The starting design was an antibody Fv of 225 residues, set against a transcription factor zinc-finger domain-containing protein from Gammaproteobacteria. Its light chain sat over a helix and the loop that follows, while its heavy chain reached from that loop onto a nearby strand.

The target sequence: MRYRFACSVDEEEDSSMQCPKCYGEMAKVSDDPVRVDQCSECHGLYFAQLDRQILEEIGSDTEIDSGDESLGAEYNEMVYVDCPKCNKMMDQRLTDNPVHIRFELCTSCHSGFLDAGELRQYMTEEYIEGFRALLPGE

The starting design: VH: QVQLQESGPGLVKPSQTLSLTCSFSGFSDSPTSHIDGWIRQPSGKGLEWLAYIFSFGSKYYNPSLKSRLTISKDTSKNQVSLKITSVTAADTAVYFCAREEDPKLDYWGQGTLVTVSS VL: DIQMTQSTSSLSASVGDRVTITCRASQRIFSYLAWYQQKPGKAVKLLIYYASSLASGVPSRFSGSGSGTDYTLTISSLQQEDFATYFCQQLFSILLTFGQGTKLEIK

This is the structural model for those sequences.
Amino acid sequence: MRYRFACSVDEEEDSSMQCPKCYGEMAKVSDDPVRVDQCSECHGLYFAQLDRQILEEIGSDTEIDSGDESLGAEYNEMVYVDCPKCNKMMDQRLTDNPVHIRFELCTSCHSGFLDAGELRQYMTEEYIEGFRALLPGE
Amino acid sequence: QVQLQESGPGLVKPSQTLSLTCSFSGFSDSPTSHIDGWIRQPSGKGLEWLAYIFSFGSKYYNPSLKSRLTISKDTSKNQVSLKITSVTAADTAVYFCAREEDPKLDYWGQGTLVTVSS
Amino acid sequence: DIQMTQSTSSLSASVGDRVTITCRASQRIFSYLAWYQQKPGKAVKLLIYYASSLASGVPSRFSGSGSGTDYTLTISSLQQEDFATYFCQQLFSILLTFGQGTKLEIK
Repeated sequence: MRYRFACSVDEEEDSSMQCPKCYGEMAKVSDDPVRVDQCSECHGLYFAQLDRQILEEIGSDTEIDSGDESLGAEYNEMVYVDCPKCNKMMDQRLTDNPVHIRFELCTSCHSGFLDAGELRQYMTEEYIEGFRALLPGE
Repeated sequence: QVQLQESGPGLVKPSQTLSLTCSFSGFSDSPTSHIDGWIRQPSGKGLEWLAYIFSFGSKYYNPSLKSRLTISKDTSKNQVSLKITSVTAADTAVYFCAREEDPKLDYWGQGTLVTVSS
Repeated sequence: DIQMTQSTSSLSASVGDRVTITCRASQRIFSYLAWYQQKPGKAVKLLIYYASSLASGVPSRFSGSGSGTDYTLTISSLQQEDFATYFCQQLFSILLTFGQGTKLEIK
């Protein structure tokens, strides 16, 4: 009996996700507590799920947000950002009170996109209550 | 069956507050990402959008008019409202409401004329 | 602010003509551009989204093209019902600015 067929050639689909903002190549940077991918071009982070429970599980561990804030800055104002899972526009979550917070969230699957540096900033004491308020519950 | 309908005063005196309401019918109550907004067109001129509100309540205002504008949403009545304070003759226009659920799906009302005149 | 310029304010044509309407953005908008049709007393109608995708229910004689800063709406064989004003709009930045419009009139 011969085993000539390995299906490994067709198993690259998960590694080929494009950044929803700049279309750059995405690479996985975490699976715990949820899958997170980082764009090689703008360094933005895509969370497979971003809600209040995920936020609690991340805690103060923001090391996955390793990117340079200045990369992709031209895309920070982008308003029509499609969810790569649902192929529909993500919602803009925005507040200016008491601090400015803005990020994208899919209302269908609760995936989220944070620009480089935003996780580091929004998880700080000054921002965390505002950030948490903009996320869905569990 | 999907419809947007503007409701407004027709005539407003200078210095008063202009109030507009957009009523939505035929849309699902399920939360989907969308933008509800207000656009105006003075007679013989182009389109100028004024303000919009995102699904979960975040608001954005045209910076040139921001100090005079207030947008609000009443989900129990399926309505989005706009107020413009301290109106002048320059605020005379047709006012449209619109919803964009996706760059490929948008809905516009028929427009309502508002005249600012003594 | 991203400014949208339609260099031609008015264009005359006959039924059956091929018509091209242009729109220029003051910076790159990465094909986040829509085309709209407006007739007096009618709701504004979306024709093209993402620069080149045809909206549902829009006749195939309408097409869009372009990239970067320069975008084009084409009507391949003009029909009587196509005489209207056409606007472009950028959807890249949150300000969502419109072009000033191009009125298409019967020659």

Every structure here was computed, and every effect on binding was judged from a predicted interface rather than measured. Binder residues carry H: or L: for the heavy or light chain, target residues have no prefix, and numbering is sequential along each chain.

At the outset, the target's Tyr80 was surrounded by H:Ile35, H:Pro103, L:Tyr32 and L:Leu91, and hydrogen-bonded to H:Glu100. Beside it, L:Phe92 lay against Tyr75 and Met78 and paired its backbone with that of Val79. The first two heavy-chain binding loops covered much of the stretch from Met89 to Leu94.

The first mutant combined H:T32S and L:I94L. H:Thr32 had no lasting contact with the target, while L:Ile94, in CDR-L3, touched Val79 and Arg102. The predicted consequence for complex formation was a gain. The serine also stayed clear of the target, and the leucine kept only Val79. Leucine's shape may have suited that hydrophobic spot, but neither edit was tried alone. Both entered the parent sequence, the best design so far, on which further edits were made.

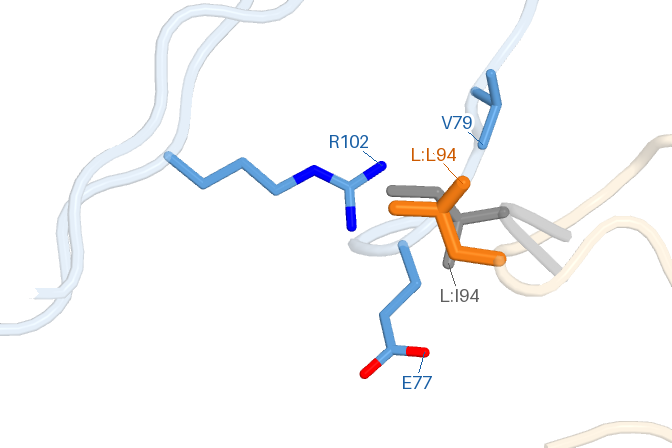
L:I94L beside Glu77, Val79 and Arg102, with the old side chain gray, the new one orange and the target's residues blue. Here and below, any dashes link polar atoms that lie close in one sampled model; only those that persist from model to model count as bonds in the text.

Next, H:P103M replaced the CDR-H3 proline resting on Tyr80. Relative to the parent sequence, the modelled interaction was neither stronger nor weaker. Methionine kept Tyr80 and reached Arg2, while L:Tyr32 traded Tyr80 for Arg2. Those shifts may have cancelled, and the proline stayed.

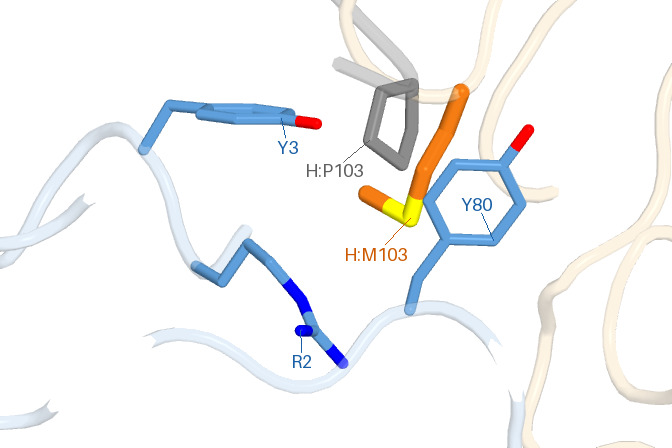
H:P103M with the target's Arg2, Tyr3 and Tyr80.

H:S33N and L:F30I came together. H:Ser33, in CDR-H1, had touched Met89 and hydrogen-bonded to the backbone of Met89 and Asp91, while L:Phe30, in CDR-L1, had leaned on Glu74 and Tyr75. Versus the parent sequence, this mutant was predicted to bind far worse. It could not be placed reliably, so its contacts were unknown. Crowding at the serine's position or loss of the ring against the helix could each have contributed.

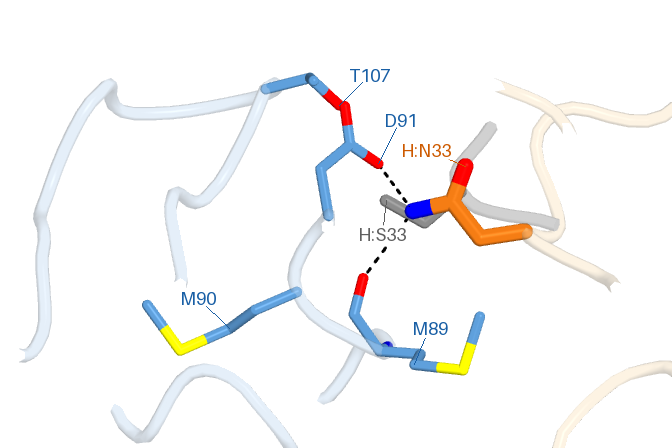
H:S33N with Met89, Met90, Asp91 and Thr107.

Then came H:S55G with L:Y32F. H:Ser55, in CDR-H2, had only grazed Asp91, and L:Tyr32, in CDR-L1, had covered Met78 and Tyr80 while hydrogen-bonding to Tyr23. For this mutant, the computed strength of binding grew greatly. Phenylalanine gave up Tyr23 but kept both other partners, the glycine made a backbone hydrogen bond to Asp91, and H:Phe56 reached Leu134. Glycine's flexibility may have let the loop settle against the strand, though the credit could not be divided. Both edits were carried forward.

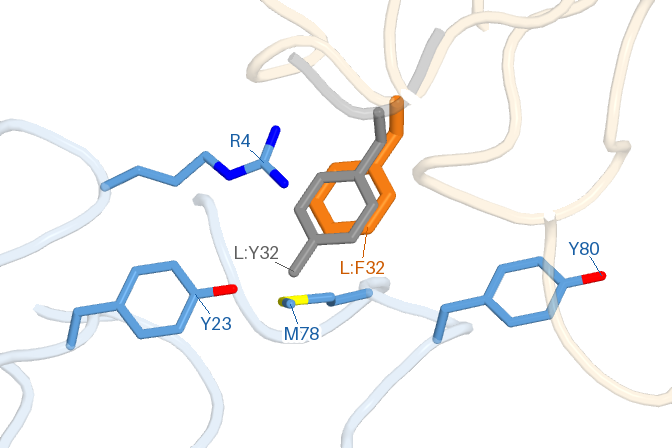
L:Y32F among Arg4, Tyr23, Met78 and Tyr80.

Another mutant paired H:S33Q with L:F32E. The serine had been touching Met89 and Asp91, bonding to the latter's backbone, and the phenylalanine had been covering Met78 and Tyr80. In terms of expected binding, the pair was far inferior to the parent sequence, and no trustworthy arrangement emerged. A carboxylate was probably a poor partner for that hydrophobic patch, and glutamine may have been too long for the serine's niche.

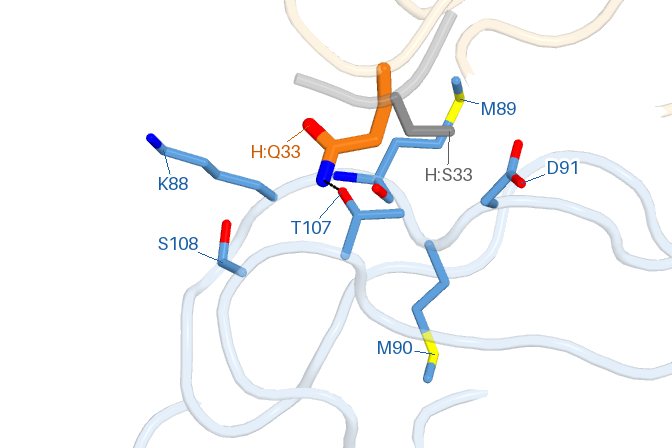
H:S33Q with Lys88, Met89, Asp91 and Thr107.

H:G55T and L:F92V changed the glycine bonded to Asp91 and the CDR-L3 phenylalanine that met Tyr75, Met78 and the Val79 backbone. For complex formation, the prediction was a large loss. The binder's position became uncertain, leaving no contacts to interpret. Both new residues branch close to the backbone, which might have hindered its hydrogen bonding, and valine offered much less surface than the ring.

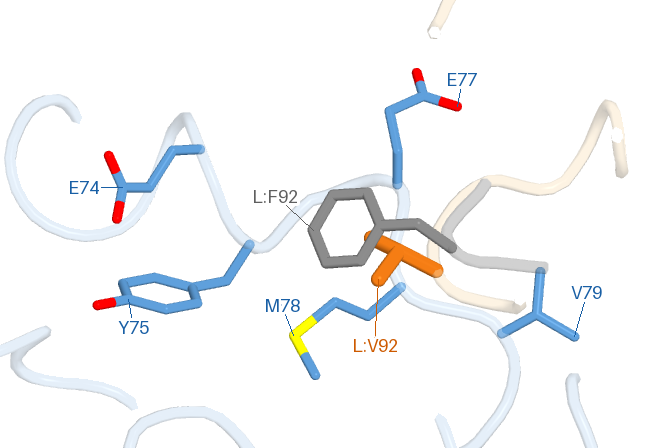
L:F92V with Tyr75, Met78 and Val79.

L:L94Y put a tyrosine where leucine had rested on Val79. Compared with the parent sequence, it made the modelled interaction weaker. The tyrosine touched Glu77, Val79 and Arg102 and formed a backbone hydrogen bond with Glu77, but across the interface H:Ser33 and H:Gly55 lost their bonds to Asp91. The larger ring may have shifted the binder, gaining local contacts at the heavy chain's expense.

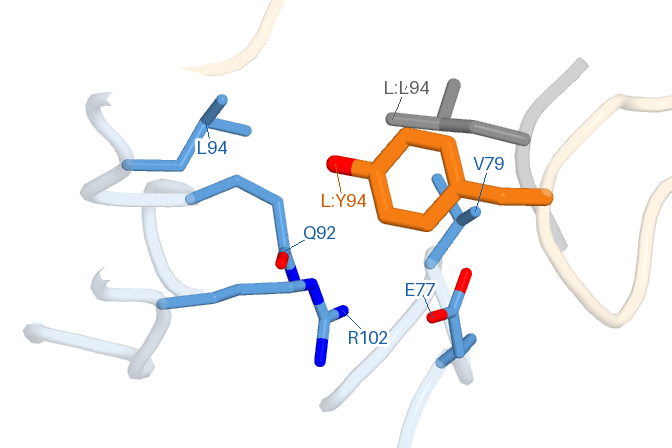
L:L94Y with the target's Glu77, Val79 and Arg102.

H:F56N altered the CDR-H2 residue that lay on Arg93 and Leu134 and bonded through its backbone to Asp91. Against the parent sequence, it was predicted to bind much worse. Asparagine hydrogen-bonded to Asp91 and the Gln92 backbone and still touched Arg93, yet H:Ser33 and H:Gly55 again lost their bonds to Asp91. The new amide may have competed with its neighbours and upset a better arrangement.

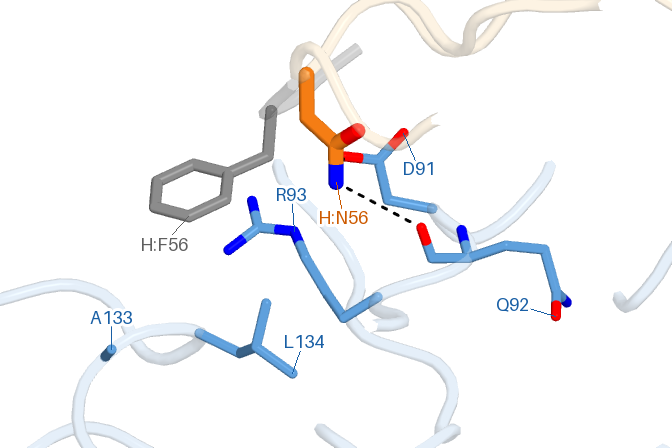
H:F56N with Asp91, Gln92, Arg93 and Leu134.

L:Y50N changed a CDR-L2 tyrosine that had no persistent target contact. The computed strength of binding shrank sharply. Asparagine made no lasting contact either, although H:Phe56 lost Leu134 and its backbone bond to Asp91, settling against Asp91 and Thr107 instead. The contacts did not explain so large an effect; perhaps the tyrosine supported neighbouring loops.

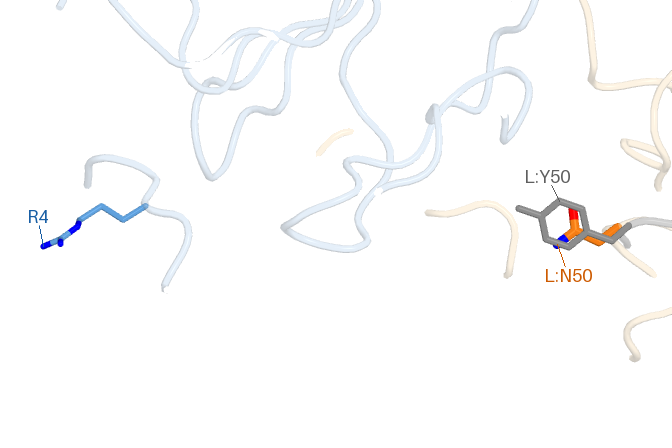
L:Y50N with the target's Arg4.

L:R28M replaced the CDR-L1 arginine that formed a salt bridge with Glu74. As a binder, this mutant was predicted to be inferior to the parent sequence. Methionine found no steady partner, and a new bond from H:Ser58 to the Gln92 backbone apparently did not compensate. The positive charge beside the helix's glutamate was probably what mattered.

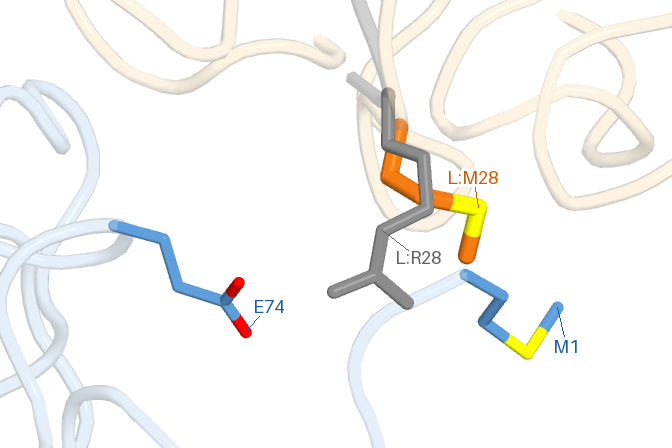
L:R28M with Met1 and Glu74.

H:F56G removed the ring lying on Arg93 and Leu134, at a position whose backbone bonded to Asp91. The computed effect on complex formation was a gain. Glycine gave up the side-chain contacts but kept the backbone bond. Taken with the asparagine result, this suggested that the loop needed an undisturbed backbone fit around Asp91 more than it needed a ring. The edit joined the parent sequence.

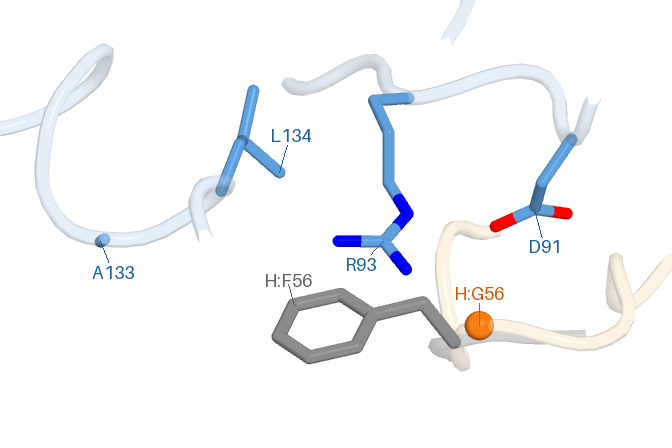
H:F56G with Asp91, Arg93, Ala133 and Leu134.

H:E100D shortened the CDR-H3 glutamate that hydrogen-bonded to Tyr80. Relative to the parent sequence, the predicted interaction was about as strong. Aspartate kept the bond, and both it and H:Ile35 pressed against Tyr80, while H:Pro31 lost a backbone bond to Thr107. The shorter acid seemingly still reached far enough, but it was not adopted.

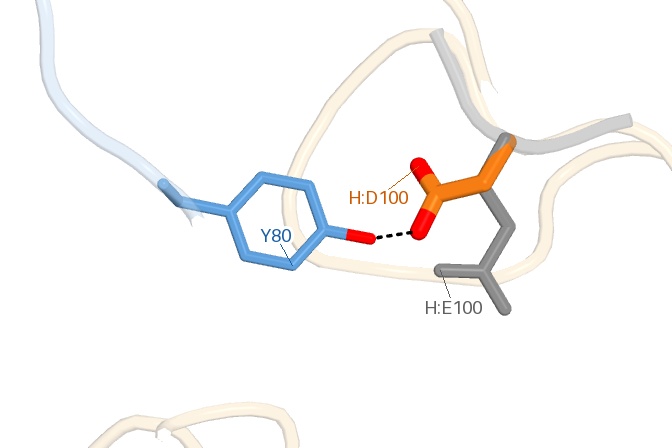
H:E100D beside Tyr80.

H:E100V exchanged that same Tyr80-bonded glutamate for a small hydrophobic residue. Versus the parent sequence, it was expected to bind about equally well. Valine lay against Tyr80 without a hydrogen bond, and H:Phe54 took over Val79 as L:Leu94 turned to Glu77 and Arg102. Nonpolar contact could apparently stand in for the polar one. The glutamate remained.

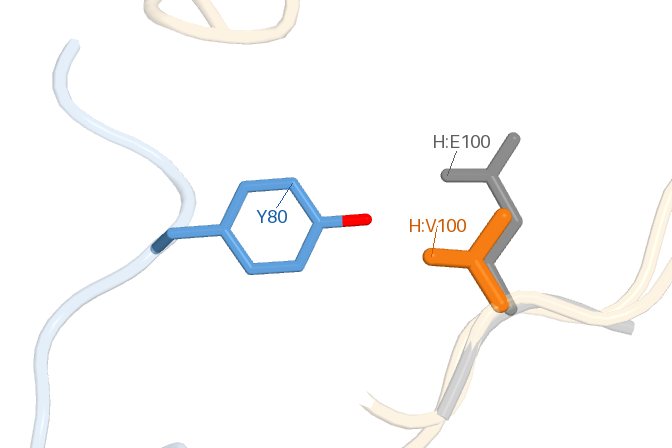
H:E100V beside Tyr80.

H:G56W arrived with L:F92M. The glycine had bonded to Asp91, while the phenylalanine had touched Met78 and paired with the Val79 backbone. For this mutant, predicted binding strength fell steeply, and no dependable placement was found. Tryptophan may have crowded the strand, or flexible methionine may have been a poor substitute for a flat ring; the two could not be separated.

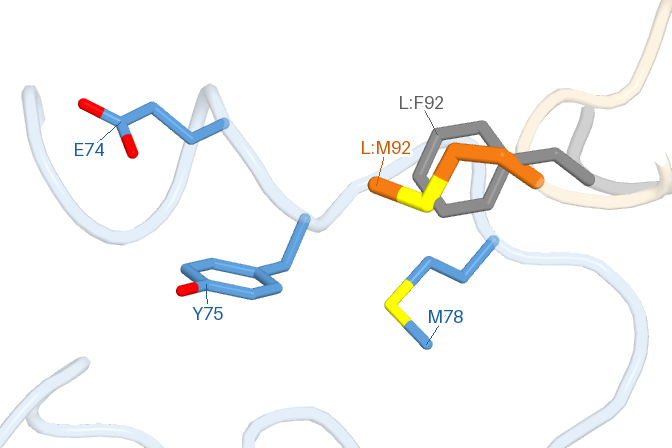
L:F92M with Glu74, Tyr75 and Met78.

H:D102W and L:L94Y enlarged a CDR-H3 aspartate that just brushed Tyr80 and the leucine on Val79. In modelled binding, the result was far inferior to the parent sequence. Tryptophan settled on Tyr80 and tyrosine again met Glu77, Val79 and Arg102, but H:Ser33 let go of Asp91 and H:Pro31 lost its bond to Thr107. As with the tyrosine alone, added bulk seemed to loosen the heavy chain's hold.

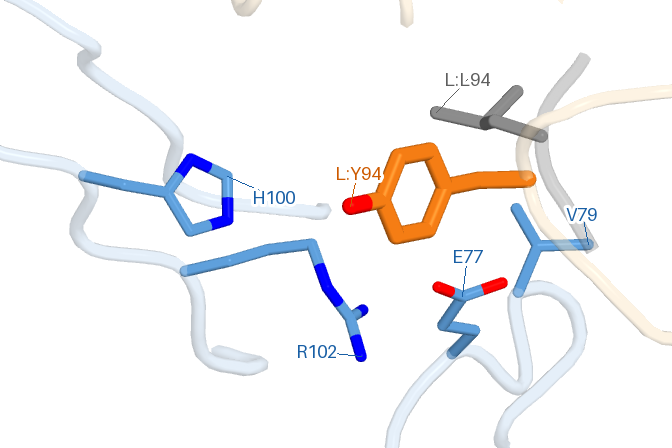
L:L94Y with Glu77, Val79, His100 and Arg102.

L:L94Y was also paired with L:L96P, replacing two CDR-L3 leucines, the first resting on Val79 and the second only skimming it. The predicted consequence for the complex was a large loss. Tyrosine touched the same three residues and hydrogen-bonded to Arg102, while proline made no stable contact. H:Pro31, H:Ser33 and H:Gly55 all lost hydrogen bonds to the target. Proline may have reshaped the loop, adding to the disturbance seen with tyrosine.

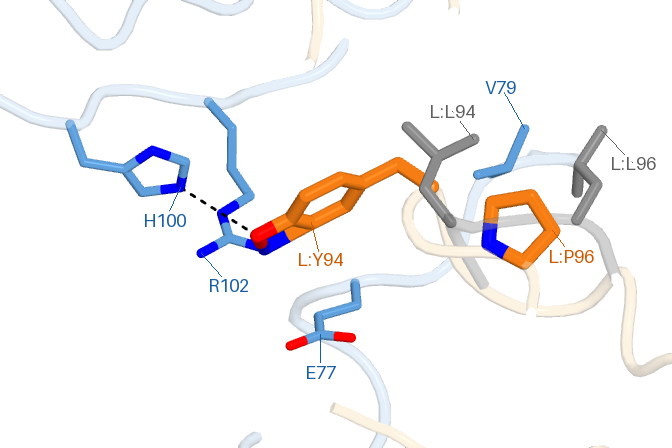
L:L94Y and L:L96P with Glu77, Val79, His100 and Arg102.

H:P103I and L:F30N changed the proline on Tyr80 and the phenylalanine on Glu74 and Tyr75. Relative to the parent sequence, they made the computed interaction weaker. Isoleucine kept Tyr80, but asparagine lost touch with the helix, and H:Ser33 switched its hydrogen bond from Asp91 to the Met89 backbone. Since H:P103M had been tolerated, the missing ring was a plausible cause, though it was never isolated.

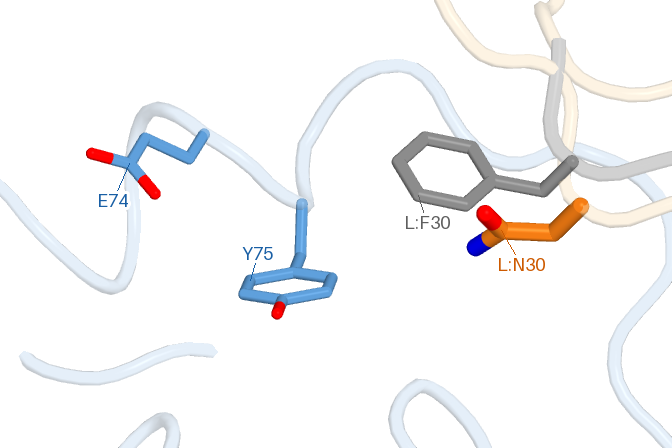
L:F30N with Glu74 and Tyr75.

The best design overall therefore carried H:T32S, H:S55G, H:F56G, L:Y32F and L:I94L. Its interface was confidently modelled, and it was predicted to bind far better than the starting design.

Its sequence: VH: QVQLQESGPGLVKPSQTLSLTCSFSGFSDSPSSHIDGWIRQPSGKGLEWLAYIFGGGSKYYNPSLKSRLTISKDTSKNQVSLKITSVTAADTAVYFCAREEDPKLDYWGQGTLVTVSS VL: DIQMTQSTSSLSASVGDRVTITCRASQRIFSFLAWYQQKPGKAVKLLIYYASSLASGVPSRFSGSGSGTDYTLTISSLQQEDFATYFCQQLFSLLLTFGQGTKLEIK

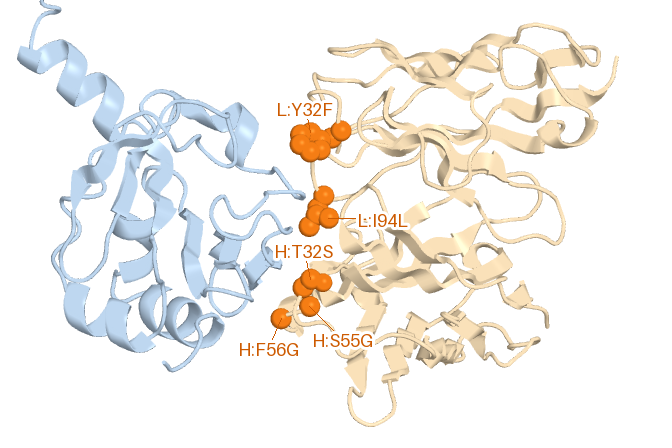
The whole final complex, with the target pale blue, the binder pale orange and side chains that differ from the start as orange spheres.

So what did this target want from a binder? Along its strand, the predictions favored small residues making close hydrogen bonds to Asp91: H:Ser33 and the backbones of H:Gly55 and H:Gly56. H:Phe54, H:Ser58 and H:Tyr60 continued that contact to the target's Leu94, and H:Lys66 paired with Asp96.

From Met78 to Tyr80, they favored a hydrophobic cover of L:Phe32, L:Leu91, L:Phe92 and a moderately sized L:Leu94. There was some freedom beside Tyr80, where H:Glu100 could become aspartate or valine, and H:Pro103 methionine. At the helix, they favored the positive charge of L:Arg28 facing Glu74 and, less certainly, the ring of L:Phe30.

They argued against asparagine in place of H:Gly56 or the seemingly idle L:Tyr50, and against tyrosine in place of L:Leu94. Enlarging H:Ser33, putting an acid at L:Phe32 and replacing L:Phe92 also looked risky, although those edits came only in pairs. Above all, extra contacts did not improve predicted binding when they came at the cost of the existing hydrogen bonds around Asp91.